# A nanobody against a Bacteroidia galectin, one side chain at a time

An arginine stands on a helix of our target, a galectin from Bacteroidia, offering a binder a positive charge, hydrogen bond donors and a long flank to lean on. Hydrophobic side chains share its helix, and several loops lie nearby. The binder facing this surface is a nanobody of 118 residues. All structures and binding effects described here are computed, not measured in a laboratory.

Target sequence: MVLSFNQNFPEKIINGTKIHTIHQDTTGRWKAGMKIQFATGARTEAYNQFHEAECTGVQDIEIRYTDMRGAVEIYIDGKHLGTWHRFMPPRSVNVADVLRLAVNDGFEGVTEFLNWFQRDFKGKVIHWTDVRY

Starting nanobody: EVQLQESGGGLVQAGGSLRLSCAASGSGLRIKMMGWYRQAPGKQREVVAVITSGGSTYYVDSVKGRFTISRDNAKNTVYLQMNSLKPEDTAVYYCNVYVYGSGPSDEWGKGTLVTVSS

The two are predicted to dock like this:
């Protein structure tokens, strides 16, 4: 199956900086053992497959903006991964786990990650390594 | 194999400063992230500060403005400058290096004790 990416991700996928992707996958089509075809320009004439790997697993992700205090909550497989406070000092723990999620998804940090995921999001983390959250 | 060499811990009076260092070495070492964690007696290990390979920094709220994380990419070394130390900062401080391999993994230092007396 094909995963399509922005032009800034191919090098990061090839060099192992980006080790998973976060995709809506509302019908649950991705499963462990499936072949991933990494592409740019999917569903266009500029289609280009640049890499391939095997899906090693899928985890549920939810990003909740609780924006009364600038807090963003992240859940993996229904469990609280961590909370990022944008405007107020956080009391929540697991800031490091949110950072790992962002860096492993190919972002420099949580700020860049949240600039990409700017609102409530529900979907899947599609893995091609053995890293799990 | 990755080796971590921590230094800079010790006993200091409240209001004082310490600088922690952690040098990472190993064949083919690729580092995604470096950081400092701490564990006080009877508490869970908590993140103190993290720095990404691109230089982005993150701090737990209780140390913001007092602690500064930095790195020397040429030496694969992370530093924690700890100013205005408080008795509440007393803990074992652990270096963490998040390295890439067949998938990313954590490498942990043995820890260095920081004791802040009142």

Numbering runs sequentially along each chain and follows no antibody scheme. At the outset, the target's Arg100 forms a salt bridge with the binder's Asp106 and hydrogen bonds with its Tyr37 and Asn96. All three of the nanobody's binding loops, CDR1, CDR2 and CDR3, touch the target. Each step makes one edit to the incumbent, the best binder so far.

## The aromatic side chains of CDR2 and CDR3

Does binding go up, down or stay flat with leucine in place of the binder's Tyr100?

Prediction: Down, by a lot. This CDR3 tyrosine rests against Gly16 in a target loop, and with leucine the nanobody has no reliable modelled pose. Glycine leaves its backbone exposed, and leucine may lack the reach and polar tip to engage it. Tyrosine stays.

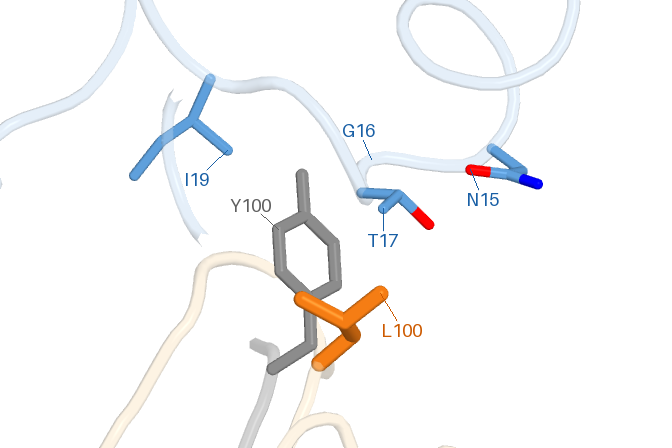
Leucine in place of Tyr100, with the old side chain gray, the new one orange, and target residues Asn15, Gly16, Thr17 and Ile19 blue. Dashes in these pictures mark polar contacts in a single prediction; a bond that most other predictions lack is treated as absent in the text.

Is isoleucine in place of the binder's Tyr58 positive, negative or null for affinity?

Prediction: Positive, most likely. The CDR2 tyrosine touches the target's Trp84, Leu99 and Val110 and hydrogen bonds to the Val110 backbone. Isoleucine gives up Val110, keeps Trp84 and Leu99, and adds the target's helical Val95 and Ala96. A compact, branched hydrocarbon seems to fit this greasy patch well enough to outweigh the lost bond. The Ile58 design becomes the incumbent.

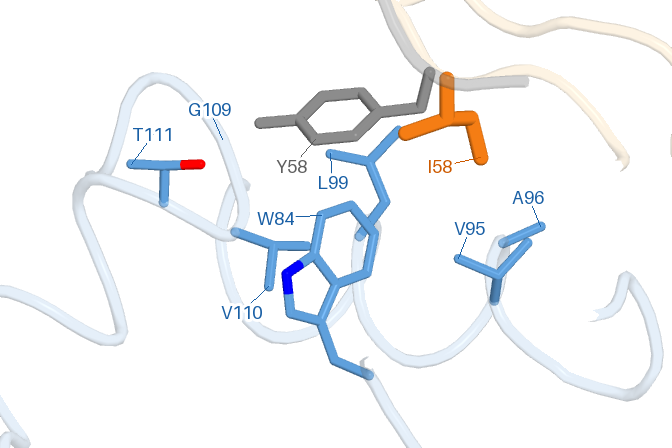
Isoleucine in place of Tyr58, among the target's Trp84, Val95, Ala96, Leu99 and Val110.

Does arginine in place of the binder's Tyr98 leave affinity intact?

Prediction: No, affinity drops sharply. Tyr98, in CDR3, lies against the target's Arg100 and hydrogen bonds to its Asn104. The variant finds no convincing placement, plausibly because it trades that ring for a positive charge beside another positive charge. The incumbent stands.

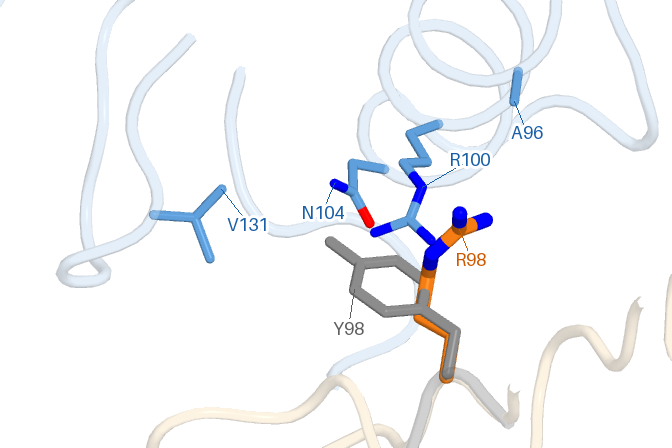
Arginine in place of Tyr98, laid onto the earlier design's pose near the target's Arg100 and Asn104.

## The far end of CDR3

Up, down or flat: where does binding go with glutamate in place of the binder's Asp106?

Prediction: Far down. Aspartate makes the salt bridge to the target's Arg100, and although glutamate carries the same charge, the pose becomes uncertain. Its extra methylene may push the carboxylate out of position, since a salt bridge depends on geometry as well as charge. Aspartate is retained.

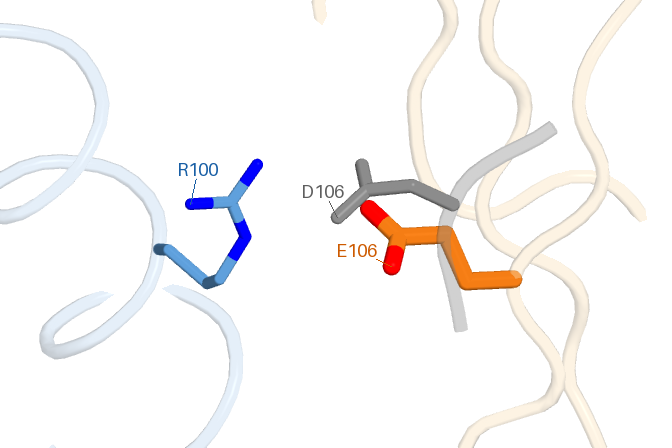
Glutamate in place of Asp106, beside the target's Arg100.

How does glutamate in place of the binder's Pro104 rate for affinity: positive, negative or null?

Prediction: Strongly negative, most likely. Proline nestles against the target's Ile19 and Val131, whereas the glutamate variant yields no dependable complex. A charge probably suits those hydrophobic neighbours poorly, and losing proline's ring may also loosen CDR3. The edit is dropped.

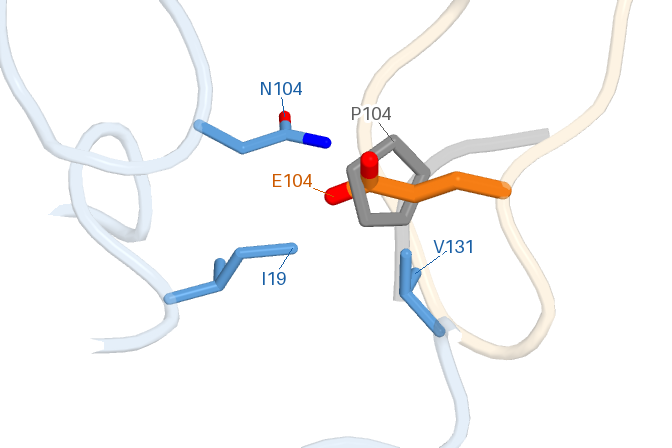
Glutamate in place of Pro104, with the target's Ile19, Asn104 and Val131.

## The target's helix and the loop beyond it

Is affinity unchanged with leucine in place of the binder's Met33?

Prediction: No, affinity actually increases. Methionine at this CDR1 position contacts the target's Leu99 and Arg100, while leucine contacts Leu99 and Val103, a hydrophobic pair one helical turn apart. Elsewhere, the binder's Thr52 and Ser56 gain hydrogen bonds to the target's Glu108, and Thr52 also presses against it. The benefit could come from the local fit, these CDR2 contacts or both. Leu33 is carried forward.

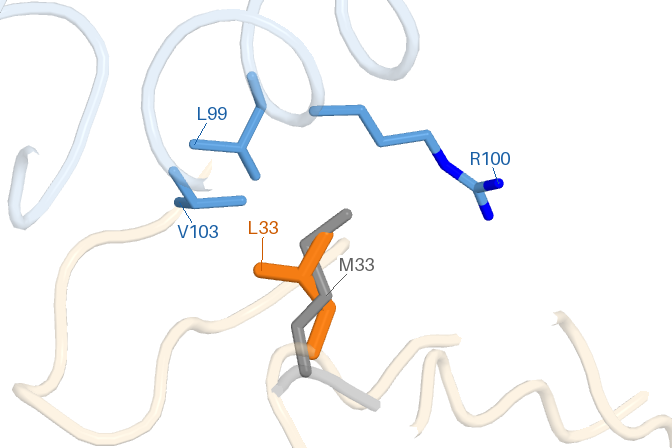
Leucine in place of Met33, facing the target's Leu99, Arg100 and Val103.

With tyrosine in place of the binder's Ser56, is binding up, down or flat?

Prediction: Up. The small CDR2 serine reaches only the target's Glu108. Tyrosine spreads across the target's Leu99 and the stretch from Glu108 to Thr111, hydrogen bonding to the backbones of Val110 and Thr111 and to the Thr111 side chain. Serine's bonds to Glu108 disappear, as does the binder's Thr52 packing there, but a broad ring with a polar tip apparently more than repays them. Tyr56 joins the incumbent.

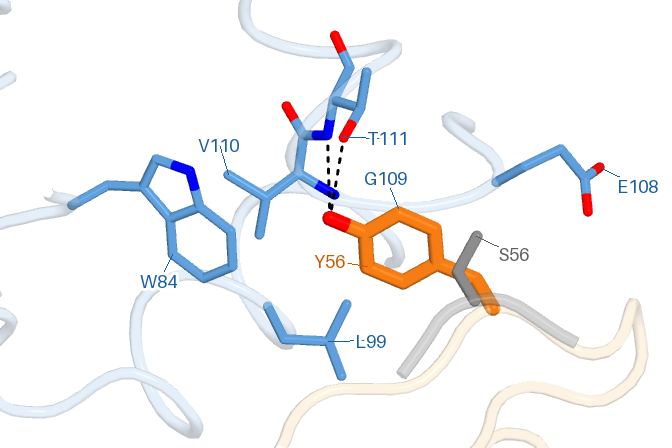
Tyrosine in place of Ser56, alongside the target's Leu99 and Glu108 through Thr111.

## Around the target's Asn15, Thr17 and Asn104

Would you rate asparagine in place of the binder's Arg30 as positive, negative or null for affinity?

Prediction: Negative, most likely, and by a wide margin. The CDR1 arginine hydrogen bonds to the backbone of the target's Asn15. Asparagine makes no lasting contact, presumably because it is too short, and the binder's Lys32 also stops leaning on the target's Thr17. Arginine remains.

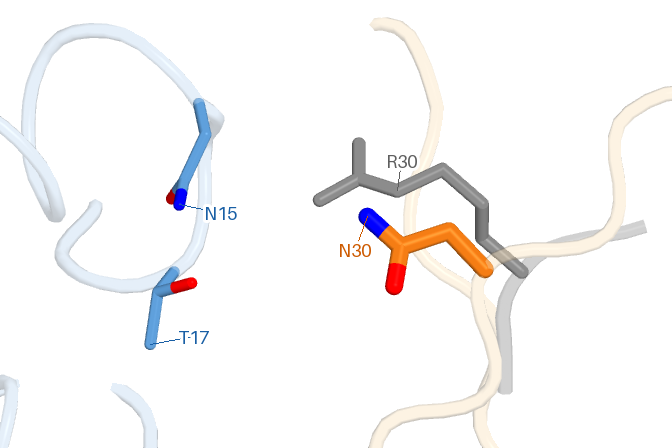
Asparagine in place of Arg30, near the target's Asn15 and Thr17.

Does affinity hold steady with asparagine in place of the binder's Lys32?

Prediction: No, it falls steeply. From CDR1, lysine touches the target's Thr17 and Val103 and hydrogen bonds to the Thr17 backbone and to Asn104. With asparagine, no trustworthy pose emerges. Spanning the target's loop and helix likely takes lysine's length, and perhaps its charge. The incumbent keeps Lys32.

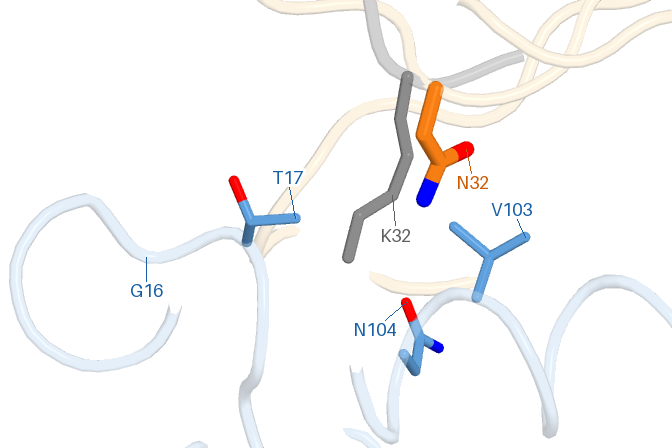
Asparagine in place of Lys32, with the target's Thr17, Val103 and Asn104.

Up, down or flat: what happens to binding with lysine in place of the binder's Tyr98?

Prediction: Down, heavily. Tyrosine engages the target's Arg100 and Asn104, but lysine leaves the complex unresolved, just as arginine does. Both edits remove the ring and add a positive charge, so either lost contacts or repulsion could be responsible. Tyr98 stays.

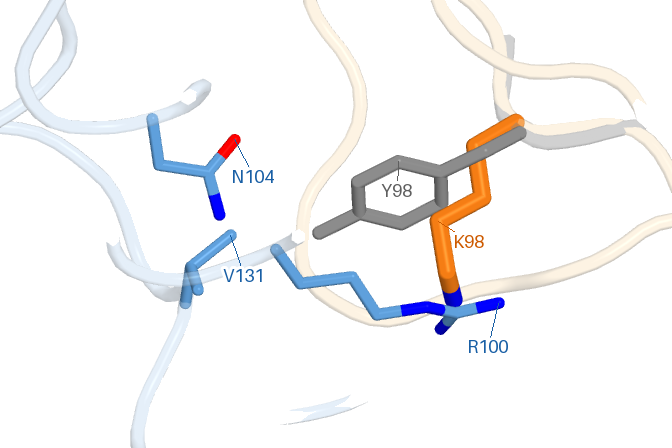
Lysine in place of Tyr98, overlaid on the earlier design's pose by the target's Arg100, Asn104 and Val131.

## The loops flanking the helix

Is valine in place of the binder's Gly103 positive, negative or null for affinity?

Prediction: Null, most likely. This CDR3 glycine only grazes the target's Thr129 and Val131, and valine merely brushes its Asp130. The added bulk seems to find little to hold, and the incumbent is unchanged.

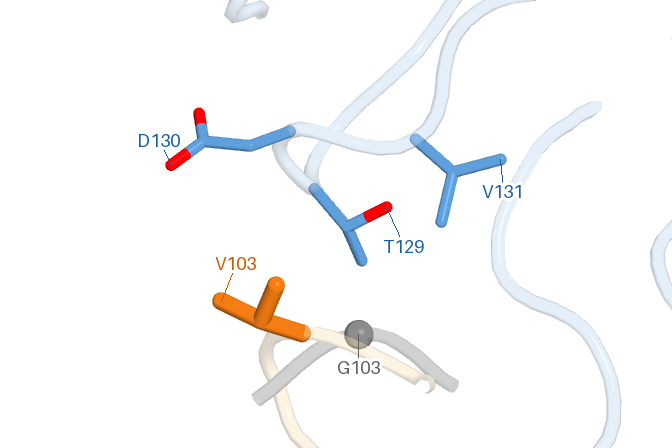
Valine in place of Gly103, near the target's Thr129, Asp130 and Val131.

Does arginine in place of the binder's Tyr56 leave affinity intact?

Prediction: No, affinity drops a long way. Tyrosine covers the target's Leu99 and Glu108 through Thr111, while the arginine variant cannot be placed with confidence. Nearby Glu108 might look like an invitation for a positive charge, but the site appears to prefer a flat ring and a hydroxyl. Tyr56 is retained.

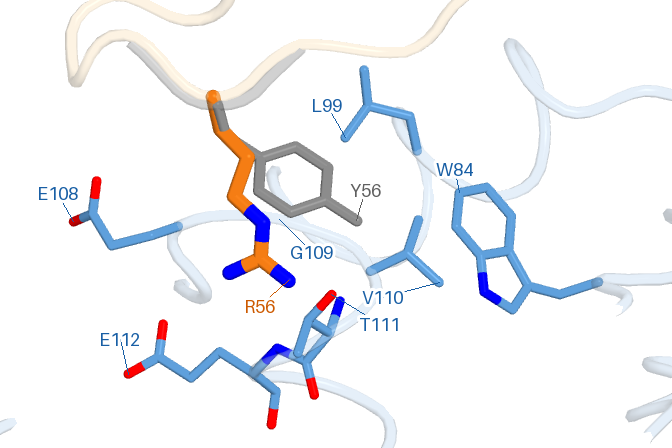
Arginine in place of Tyr56, laid onto the earlier design's pose beside the target's Trp84, Leu99 and Glu108 through Glu112.

## The helix face around Arg100

Does binding move up, down or stay flat with asparagine in place of the binder's Asp106?

Prediction: Down. The salt bridge to the target's Arg100 gives way to a glancing touch, and the binder's Asn96 loses its own hydrogen bond to that arginine. Asparagine preserves aspartate's size and glutamate preserves its charge, so the two results suggest that this position needs both. Asp106 stays.

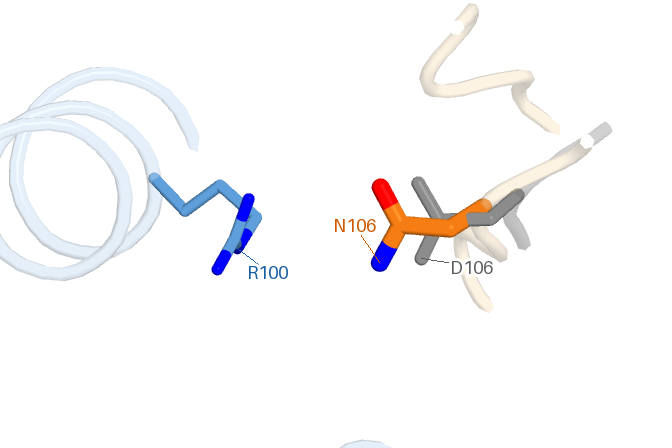
Asparagine in place of Asp106, next to the target's Arg100.

How does aspartate in place of the binder's Leu33 rate for affinity: positive, negative or null?

Prediction: Very negative, most likely. Leucine sits on the target's Leu99 and Val103, and aspartate leaves no credible pose. Burying a carboxylate against hydrocarbon means stripping away its water, a cost that the target's nearby Arg100 apparently cannot offset. The edit is discarded.

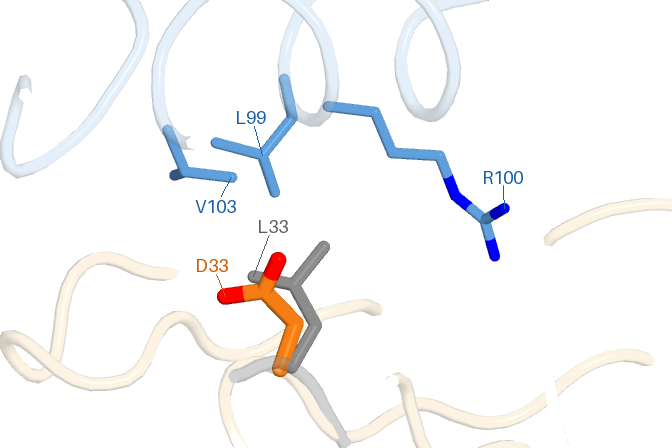
Aspartate in place of Leu33, superimposed on the earlier design's pose at the target's Leu99, Arg100 and Val103.

## The middle of CDR3

Is affinity preserved with phenylalanine in place of the binder's Tyr100?

Prediction: No, it drops severely. In the incumbent, tyrosine lies against the target's Gly16 and Thr17 and hydrogen bonds to Thr17. Phenylalanine holds no stable contact, the nanobody shifts, and the binder's Lys32 loses its packing against Thr17. Only a hydroxyl has been removed, which suggests that it anchors the ring, in keeping with the leucine result. Tyr100 remains.

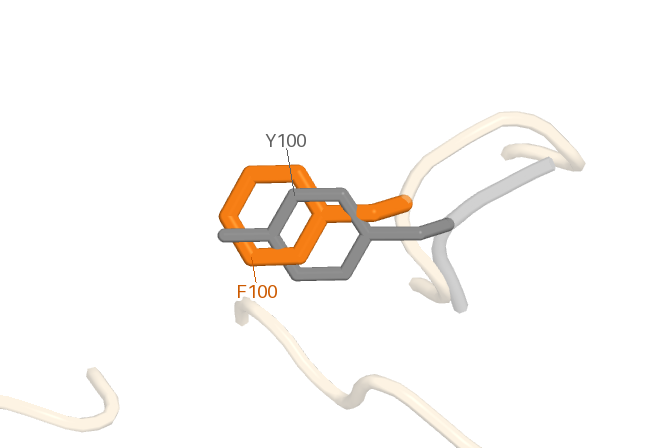
Phenylalanine in place of Tyr100, with the old binder laid onto the new pose and no target residue close enough to draw.

Up, down or flat: where does binding go with proline in place of the binder's Gly103?

Prediction: Up. Where glycine skims the target's Thr129 and Val131, proline settles against its Asp130 and Val131. Valine makes no clear difference here, so bulk alone is an unlikely explanation. Proline's ring may instead hold CDR3 in a shape that meets the target loop. Pro103 enters the incumbent.

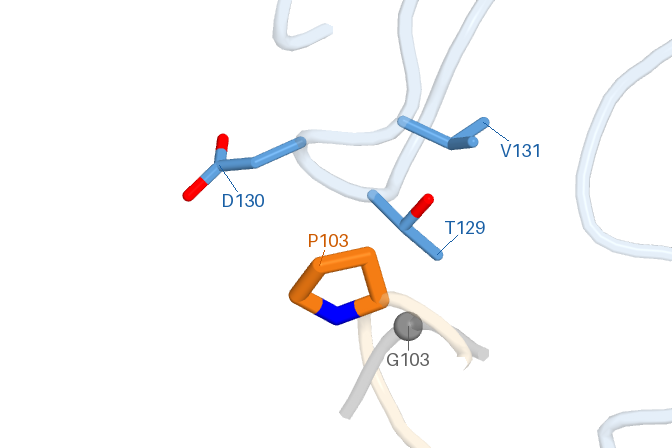
Proline in place of Gly103, beside the target's Thr129, Asp130 and Val131.

## The whole interface

The best design overall carries leucine in place of Met33, tyrosine in place of Ser56, isoleucine in place of Tyr58 and proline in place of Gly103. It is predicted to bind far better than the starting nanobody, and its interface is modelled with confidence.

Final nanobody: EVQLQESGGGLVQAGGSLRLSCAASGSGLRIKLMGWYRQAPGKQREVVAVITSGGYTIYVDSVKGRFTISRDNAKNTVYLQMNSLKPEDTAVYYCNVYVYGSPPSDEWGKGTLVTVSS

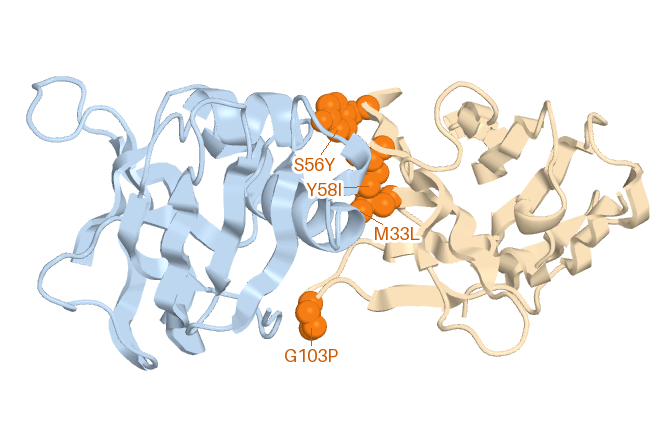
The final complex, with the target pale blue, the binder pale orange and the side chains that differ from the start as orange spheres.

Around the target's Arg100, the predictions favor a binder with a short acid at 106, supported by Asn96 and Tyr98. On the hydrophobic surface around the target's Leu99, they favor branched hydrocarbons, the binder's Leu33 and Ile58, with Tyr56 supplying both a ring and hydrogen bonds next door. The target loop from Asn15 to Thr17 is best served by long side chains with polar tips: the binder's Arg30, Lys32 and Tyr100. Near the target's Val131, prolines at binder positions 103 and 104 fare best.

The same predictions argue against a positive charge at binder positions 56 or 98, an acid at 33 or 104, and shortening 30 or 32 to asparagine. They also discourage edits that look conservative but disturb a polar contact: lengthening or neutralizing the binder's Asp106, or taking the hydroxyl from its Tyr100.